The site on the bacterial ribonuclease VapC poses a problem of mixed chemistry. Its helices present leucines, valine and aromatic rings, interspersed with acidic side chains and bordered by loops with exposed backbone. A binder has to cover the oily parts without stranding polar groups away from water.

The target sequence: MIAVDTSTWIGFLQGDGGEDADLLDRALADRQVLMVPVVLTEVLSDPKLPTEVSQTLSELPLIAVEPGYWQRAGELRAKVLGKHRKARLGDALIAQSCIDQGVPLLTRDRDFRAFAEAAGLDLIVGASAD

The starting minibinder, 70 residues long: MEEEWRRMVASLSGEEKRTLEAILGNKKARKSFFNLIRIVASYRVLTLPELLRLFRRFFRRFEKWRRRQQ

Backbone model:
Amino acid sequence: MIAVDTSTWIGFLQGDGGEDADLLDRALADRQVLMVPVVLTEVLSDPKLPTEVSQTLSELPLIAVEPGYWQRAGELRAKVLGKHRKARLGDALIAQSCIDQGVPLLTRDRDFRAFAEAAGLDLIVGASAD
Amino acid sequence: MEEEWRRMVASLSGEEKRTLEAILGNKKARKSFFNLIRIVASYRVLTLPELLRLFRRFFRRFEKWRRRQQ
Repeated sequence: MIAVDTSTWIGFLQGDGGEDADLLDRALADRQVLMVPVVLTEVLSDPKLPTEVSQTLSELPLIAVEPGYWQRAGELRAKVLGKHRKARLGDALIAQSCIDQGVPLLTRDRDFRAFAEAAGLDLIVGASAD
Repeated sequence: MEEEWRRMVASLSGEEKRTLEAILGNKKARKSFFNLIRIVASYRVLTLPELLRLFRRFFRRFEKWRRRQQ
């Protein structure tokens, strides 16, 4: 099982190529994808997404929001910011979901490396072709 | 899936067929369209009506994009 960040999902939906898109394609075929709560919200924010696609994305296994999740995400973000590294709120929420579930995150965004260094986030970084 | 694809193509209007050809001739649009199919087909058997609806929604989106490119 793997989780996938917003940028890789959006690139895949738009037909971007690259290592991350190829890994997502294989993970979908093998039913190995877990959806992240924040990522689901961001992907479903496209009002033009076909209903069949949005329904299927909503039916993917969703990482649970466990007690203390929001506090842990805030603390994680503070730790990364304290080291003078970039830490967007959405990325901290994504990272914390993956840490809580104990699953790796597939991403094209190297900014997630700061979270891997600060905590037990496993990354699969795949370069996009675009 | 090949059989559903063939039946979908046979059911398209002439305008829809021309748009499908334009989608398939554009590398990014083609990959986007088939990636949407991948998402849906990974979790259930994709029926002909579902494939037609997916294509027709993608068609409207692709037509908007093409008009902006001129």

Every structure and effect described here was computed rather than measured. Each mutant was built on, and compared with, the best design so far, called the reference.

## Arginine at 31

In the predictions, K to R at position 31 appeared to boost binding. The lysine, on the binder's third helix, had rested against target G15. Arginine kept that contact, hydrogen-bonded to the G15 backbone and formed a salt bridge with target D130, probably because its broad tip can serve several partners. The substitution was kept.

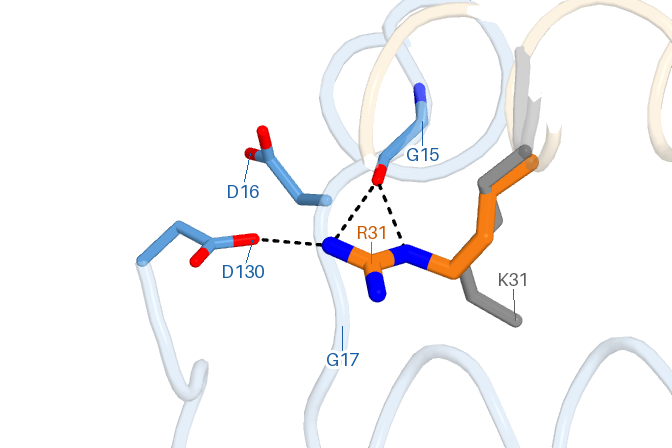
K to R at position 31, with the old side chain gray, the new one orange, and target G15, D16, G17 and D130 blue. The close-ups each come from a single predicted structure, whose polar contacts are dashed; the text goes by what most predictions agree on, which may be fewer bonds.

## Lysine at 44

With R to K at position 44, the modelled interaction was preserved. This loop residue gave up its salt bridge to target E59 and only grazed target T56. Elsewhere, binder R61 gained a hydrogen bond to the target's K48 backbone, while binder L36 lost target L13. The reference stood.

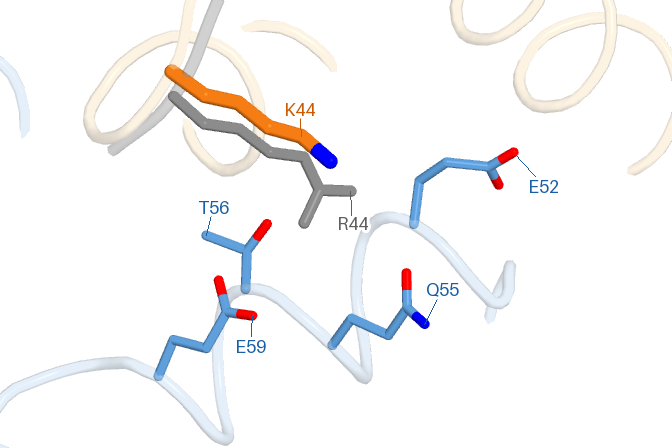
R to K at position 44, with target E52, Q55, T56 and E59.

## Phenylalanine at 32

The mutant with S to F at position 32 was predicted to bind far less strongly than the reference. The serine, on helix 3, had hydrogen-bonded to the backbone of target L13 and nestled against target Q14. No reliable pose emerged for the mutant, so crowding by the ring is only an inference.

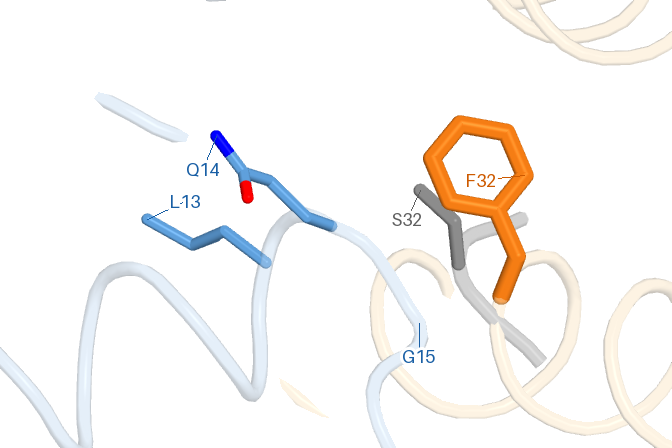
S to F at position 32, with target L13, Q14 and G15.

## Histidine at 32

S to H at position 32 gave a weaker predicted binder, again without a trustworthy pose. Histidine can donate a hydrogen bond, but its ring presumably could not fit where the small hydroxyl met the target backbone. Serine stayed.

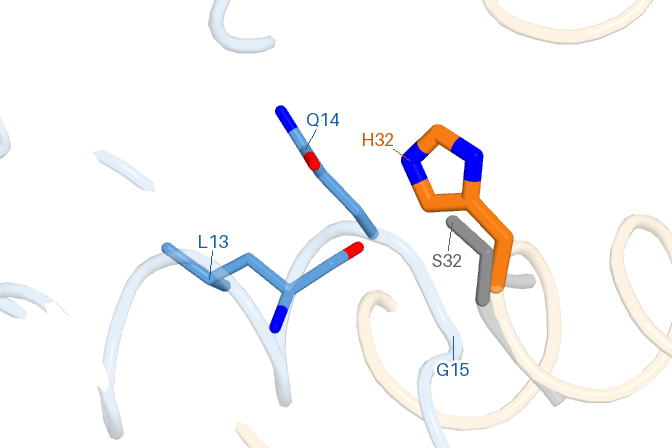
S to H at position 32, with target L13, Q14 and G15.

## Leucine at 39

With I to L at position 39, the reference was outperformed in the predictions. The isoleucine on helix 3 had touched target W9, F12, L13, V53, T56 and L57. Leucine kept target W9, T56 and L57 and reached target L28, which binder R38 and S42 let go. Its shape may have suited this hydrophobic patch better, and it was carried forward.

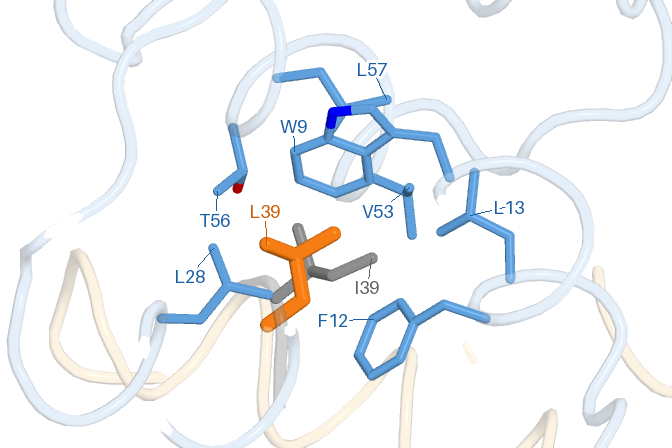
I to L at position 39, with target W9, F12, L13, L28, V53, T56 and L57.

## Methionine at 36

L to M at position 36 appeared to improve computed binding. Both side chains reached from helix 3 to target L13, P50 and V53, so the contacts alone did not explain the gain. Flexible methionine may have settled more comfortably among them. It joined the reference.

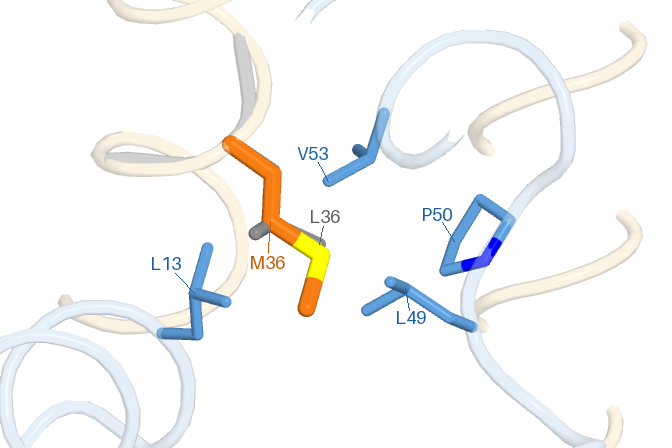
L to M at position 36, with target L13, L49, P50 and V53.

## Alanine at 68

In the mutant with R to A at position 68, the predicted interaction held steady. The arginine, late in helix 4, had sat near the similarly charged target K48, whereas alanine made no lasting contact. Any repulsion relieved was probably small, and the reference stood.

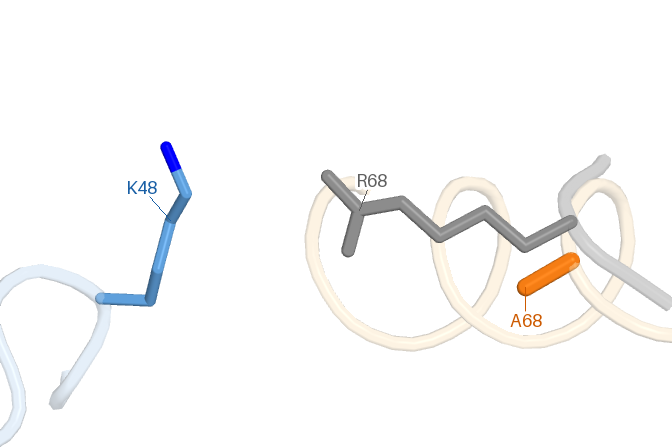
R to A at position 68, with target K48.

## Asparagine at 42

With S to N at position 42, the design was expected to bind about as strongly as the reference. This helix 3 residue bonded to target R31 through its own backbone, which either amino acid could supply. New hydrogen bonds from binder Y43 and R57 to the target backbone brought no clear advantage, so serine stayed.

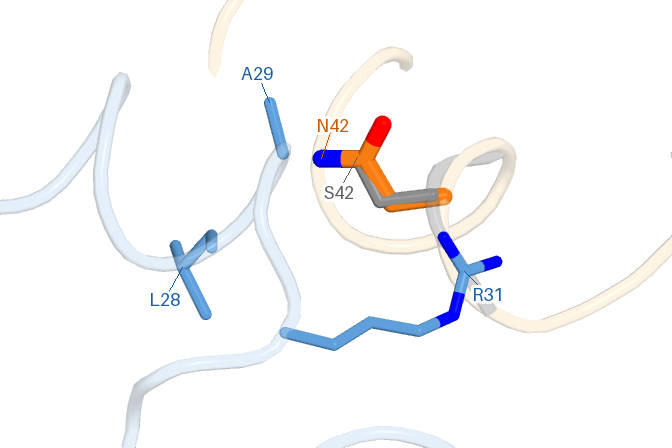
S to N at position 42, with target L28, A29 and R31.

## Aspartate at 61

R to D at position 61 made a weaker predicted binder. The arginine on helix 4 had paired with target D46, while aspartate lay against target P50, near the negative target E52. Contacts shifted elsewhere too, and binder R53 lost its salt bridge to that glutamate. The charge reversal probably suited these acidic surroundings poorly, and it was dropped.

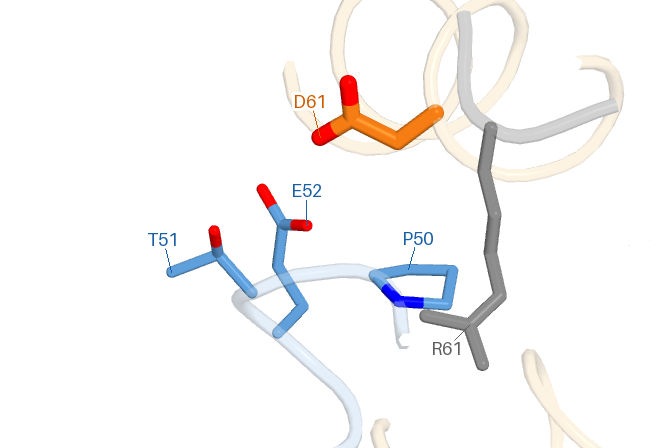
R to D at position 61, with the old binder laid onto the new pose beside target P50, T51 and E52.

## Aspartate at 50

After E to D at position 50, the mutant matched the reference in predicted binding. The glutamate on helix 4 had leaned on target E52, which the shorter aspartate hardly reached. Contact between these acids seemed to contribute little, and the reference was unchanged.

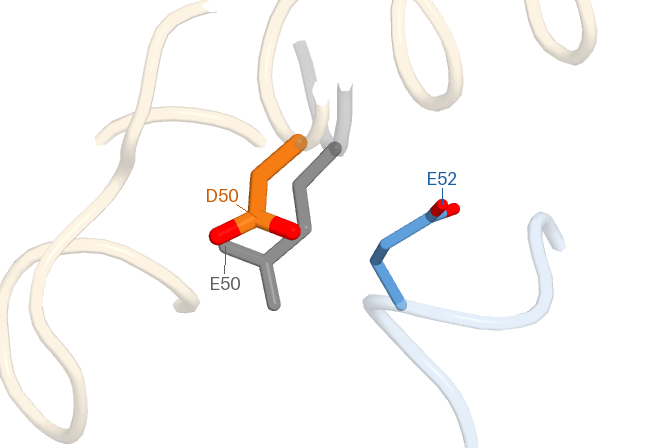
E to D at position 50, with target E52.

## Aspartate at 43

Y to D at position 43 appeared to compromise modelled binding. The tyrosine, at the end of helix 3, had covered target L28, R31, T56 and L60, but aspartate only brushed target R31. Placing a charge beside this largely nonpolar patch may have been costly. Tyrosine stayed.

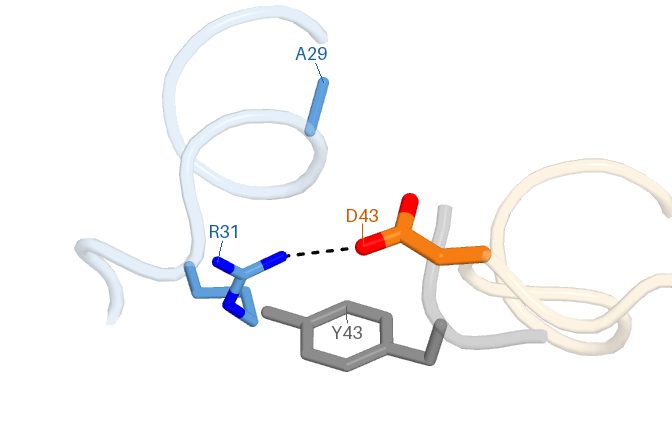
Y to D at position 43, with the old binder laid onto the new pose beside target A29 and R31.

## Methionine at 53

With R to M at position 53, the computed interaction was maintained. Methionine scarcely touched target E52, where the helix 4 arginine had formed a salt bridge. That pairing seemed dispensable, as salt bridges competing with water often are. The reference stood.

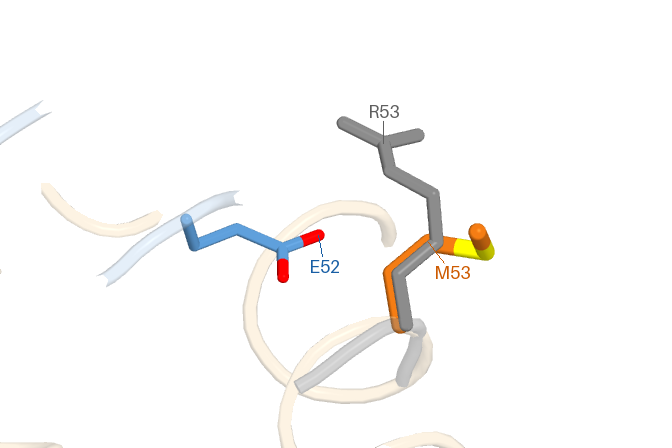
R to M at position 53, with target E52.

## Tryptophan at 42

The mutant with S to W at position 42 was predicted to bind far more weakly than the reference. Tryptophan kept the backbone bond to target R31 and added contact with target L28 and A29. However, binder L39 lost target W9, and binder R53 lost its salt bridge. The bulky ring may have levered the binder out of position, and it was discarded.

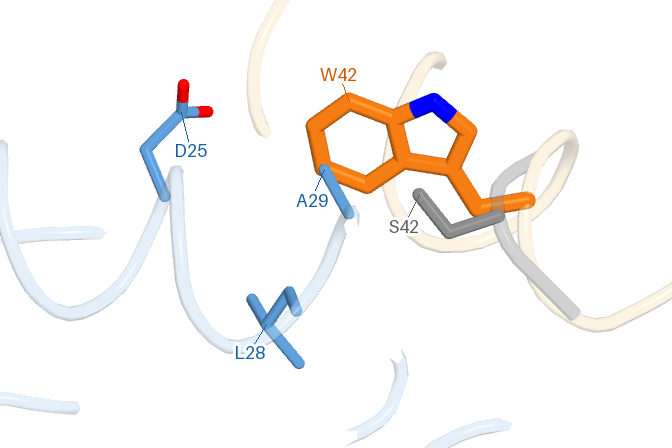
S to W at position 42, with target D25, L28 and A29.

## Glutamate at 57

R to E at position 57 produced a stronger predicted binder. Both residues reached from helix 4 to target P50 and T51, but glutamate also hydrogen-bonded to that threonine's backbone and side chain. Accepting these bonds apparently outweighed having binder E57 and E50 near the negative target E52. This became the reference.

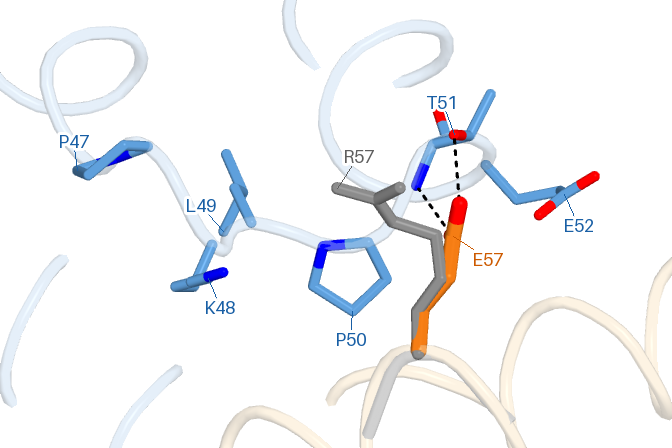
R to E at position 57, with target P47, K48, L49, P50, T51 and E52.

## Glycine at 50

With E to G at position 50, the mutant drew level with the reference in computed binding. Glycine all but lost contact with target E52, and binder E57 no longer crowded that charge. Binder R44 also gained salt bridges to target E52 and E59. These favorable-looking changes left the tie unexplained, and glutamate stayed.

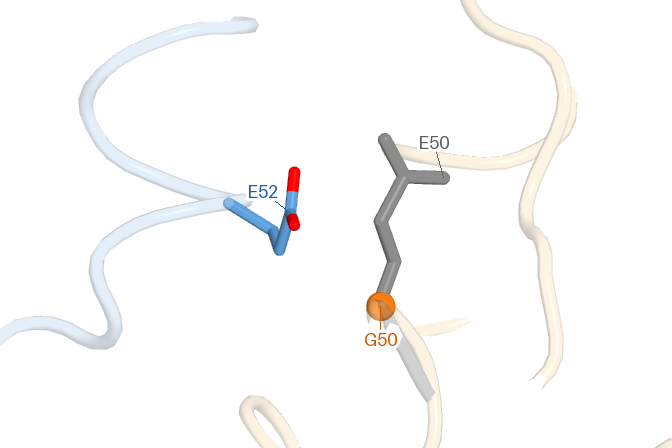
E to G at position 50, with target E52.

## Tryptophan at 58

F to W at position 58 appeared to reduce predicted binding. Either ring merely skimmed target P50, so the contacts offered no explanation. The larger one may have disturbed the packing of helix 4. Phenylalanine was retained.

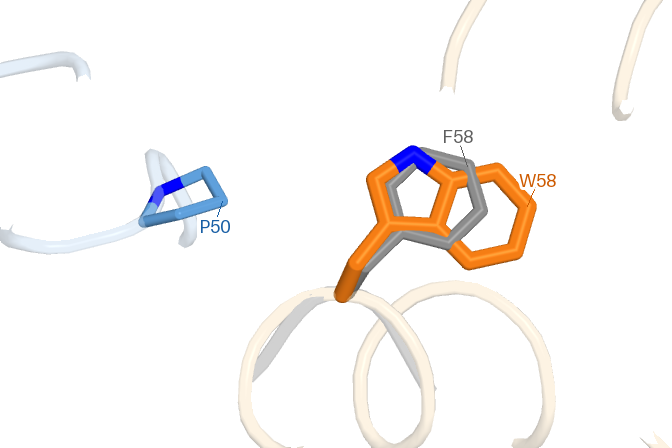
F to W at position 58, with target P50.

## Alanine at 59

In the mutant with F to A at position 59, the modelled interaction was strengthened. Neither residue had a persistent target contact, so the cause was unclear, though an indirect effect on helix 4 was possible. The substitution was kept.

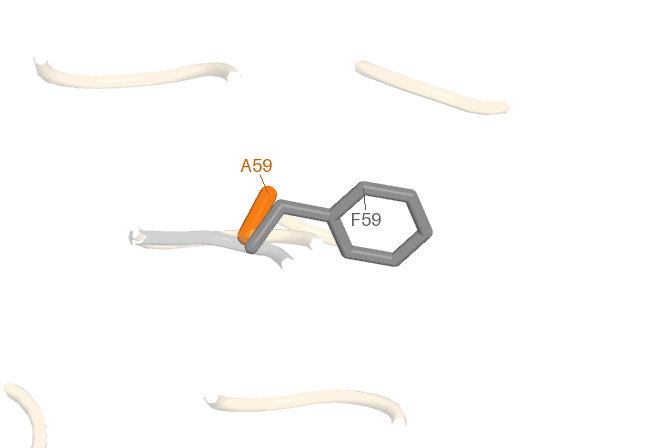
F to A at position 59, with no target residue close enough to draw.

## Alanine at 43

With Y to A at position 43, the design was expected to bind about as well as the reference. Alanine only grazed target R31 and T56, but binder R38, S42 and R44 picked up target D25, L28 and E59, respectively, perhaps compensating. This suggested that aspartate's earlier penalty involved more than losing the ring. The reference kept tyrosine.

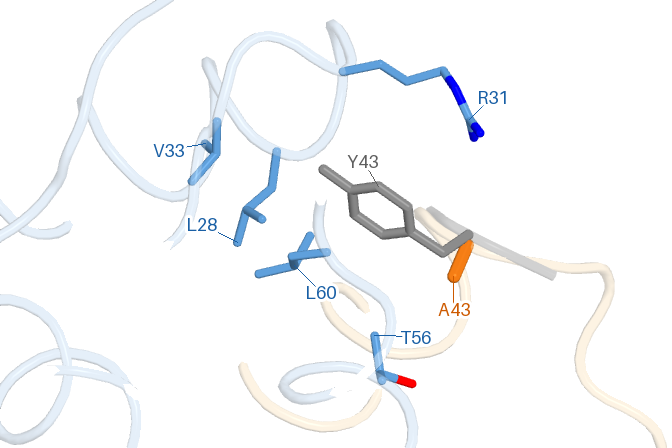
Y to A at position 43, with target L28, R31, V33, T56 and L60.

## What the predictions favored

The best design carried K to R at position 31, L to M at 36, I to L at 39, R to E at 57 and F to A at 59. Its predicted binding was far better than that of the start.

Its sequence: MEEEWRRMVASLSGEEKRTLEAILGNKKARRSFFNMIRLVASYRVLTLPELLRLFREFARRFEKWRRRQQ

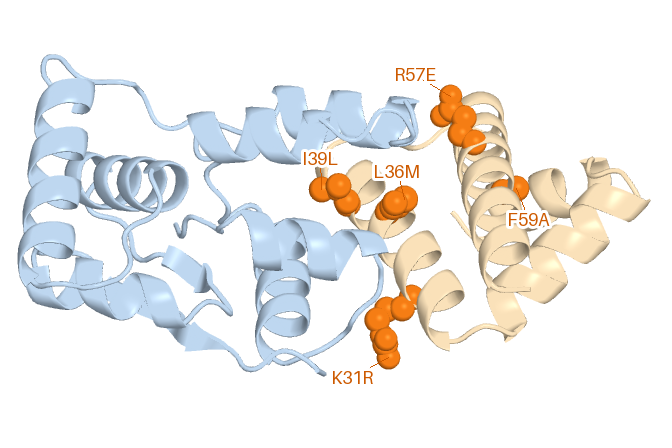
The final complex, with the target pale blue, the binder pale orange and side chains that differ from the start as orange spheres.

On binder helix 3, the predictions favored methionine at 36 and leucine at 39 against the target's hydrophobic patch. Beside them, binder R31, S32 and the untested N35 hydrogen-bonded to the target backbone. On helix 4, the preference was for a hydrogen bond acceptor at 57, facing target T51, and arginine at 61, facing target D46. Alanine did better than phenylalanine at 59, for no visible reason.

Binder positions 44, 50, 53 and 68 tolerated the substitutions tried. The predictions argued against acids at 43 and 61, tryptophan at 58 and, above all, bulky rings at 32 and 42, where the target seemed to leave room only for compact side chains.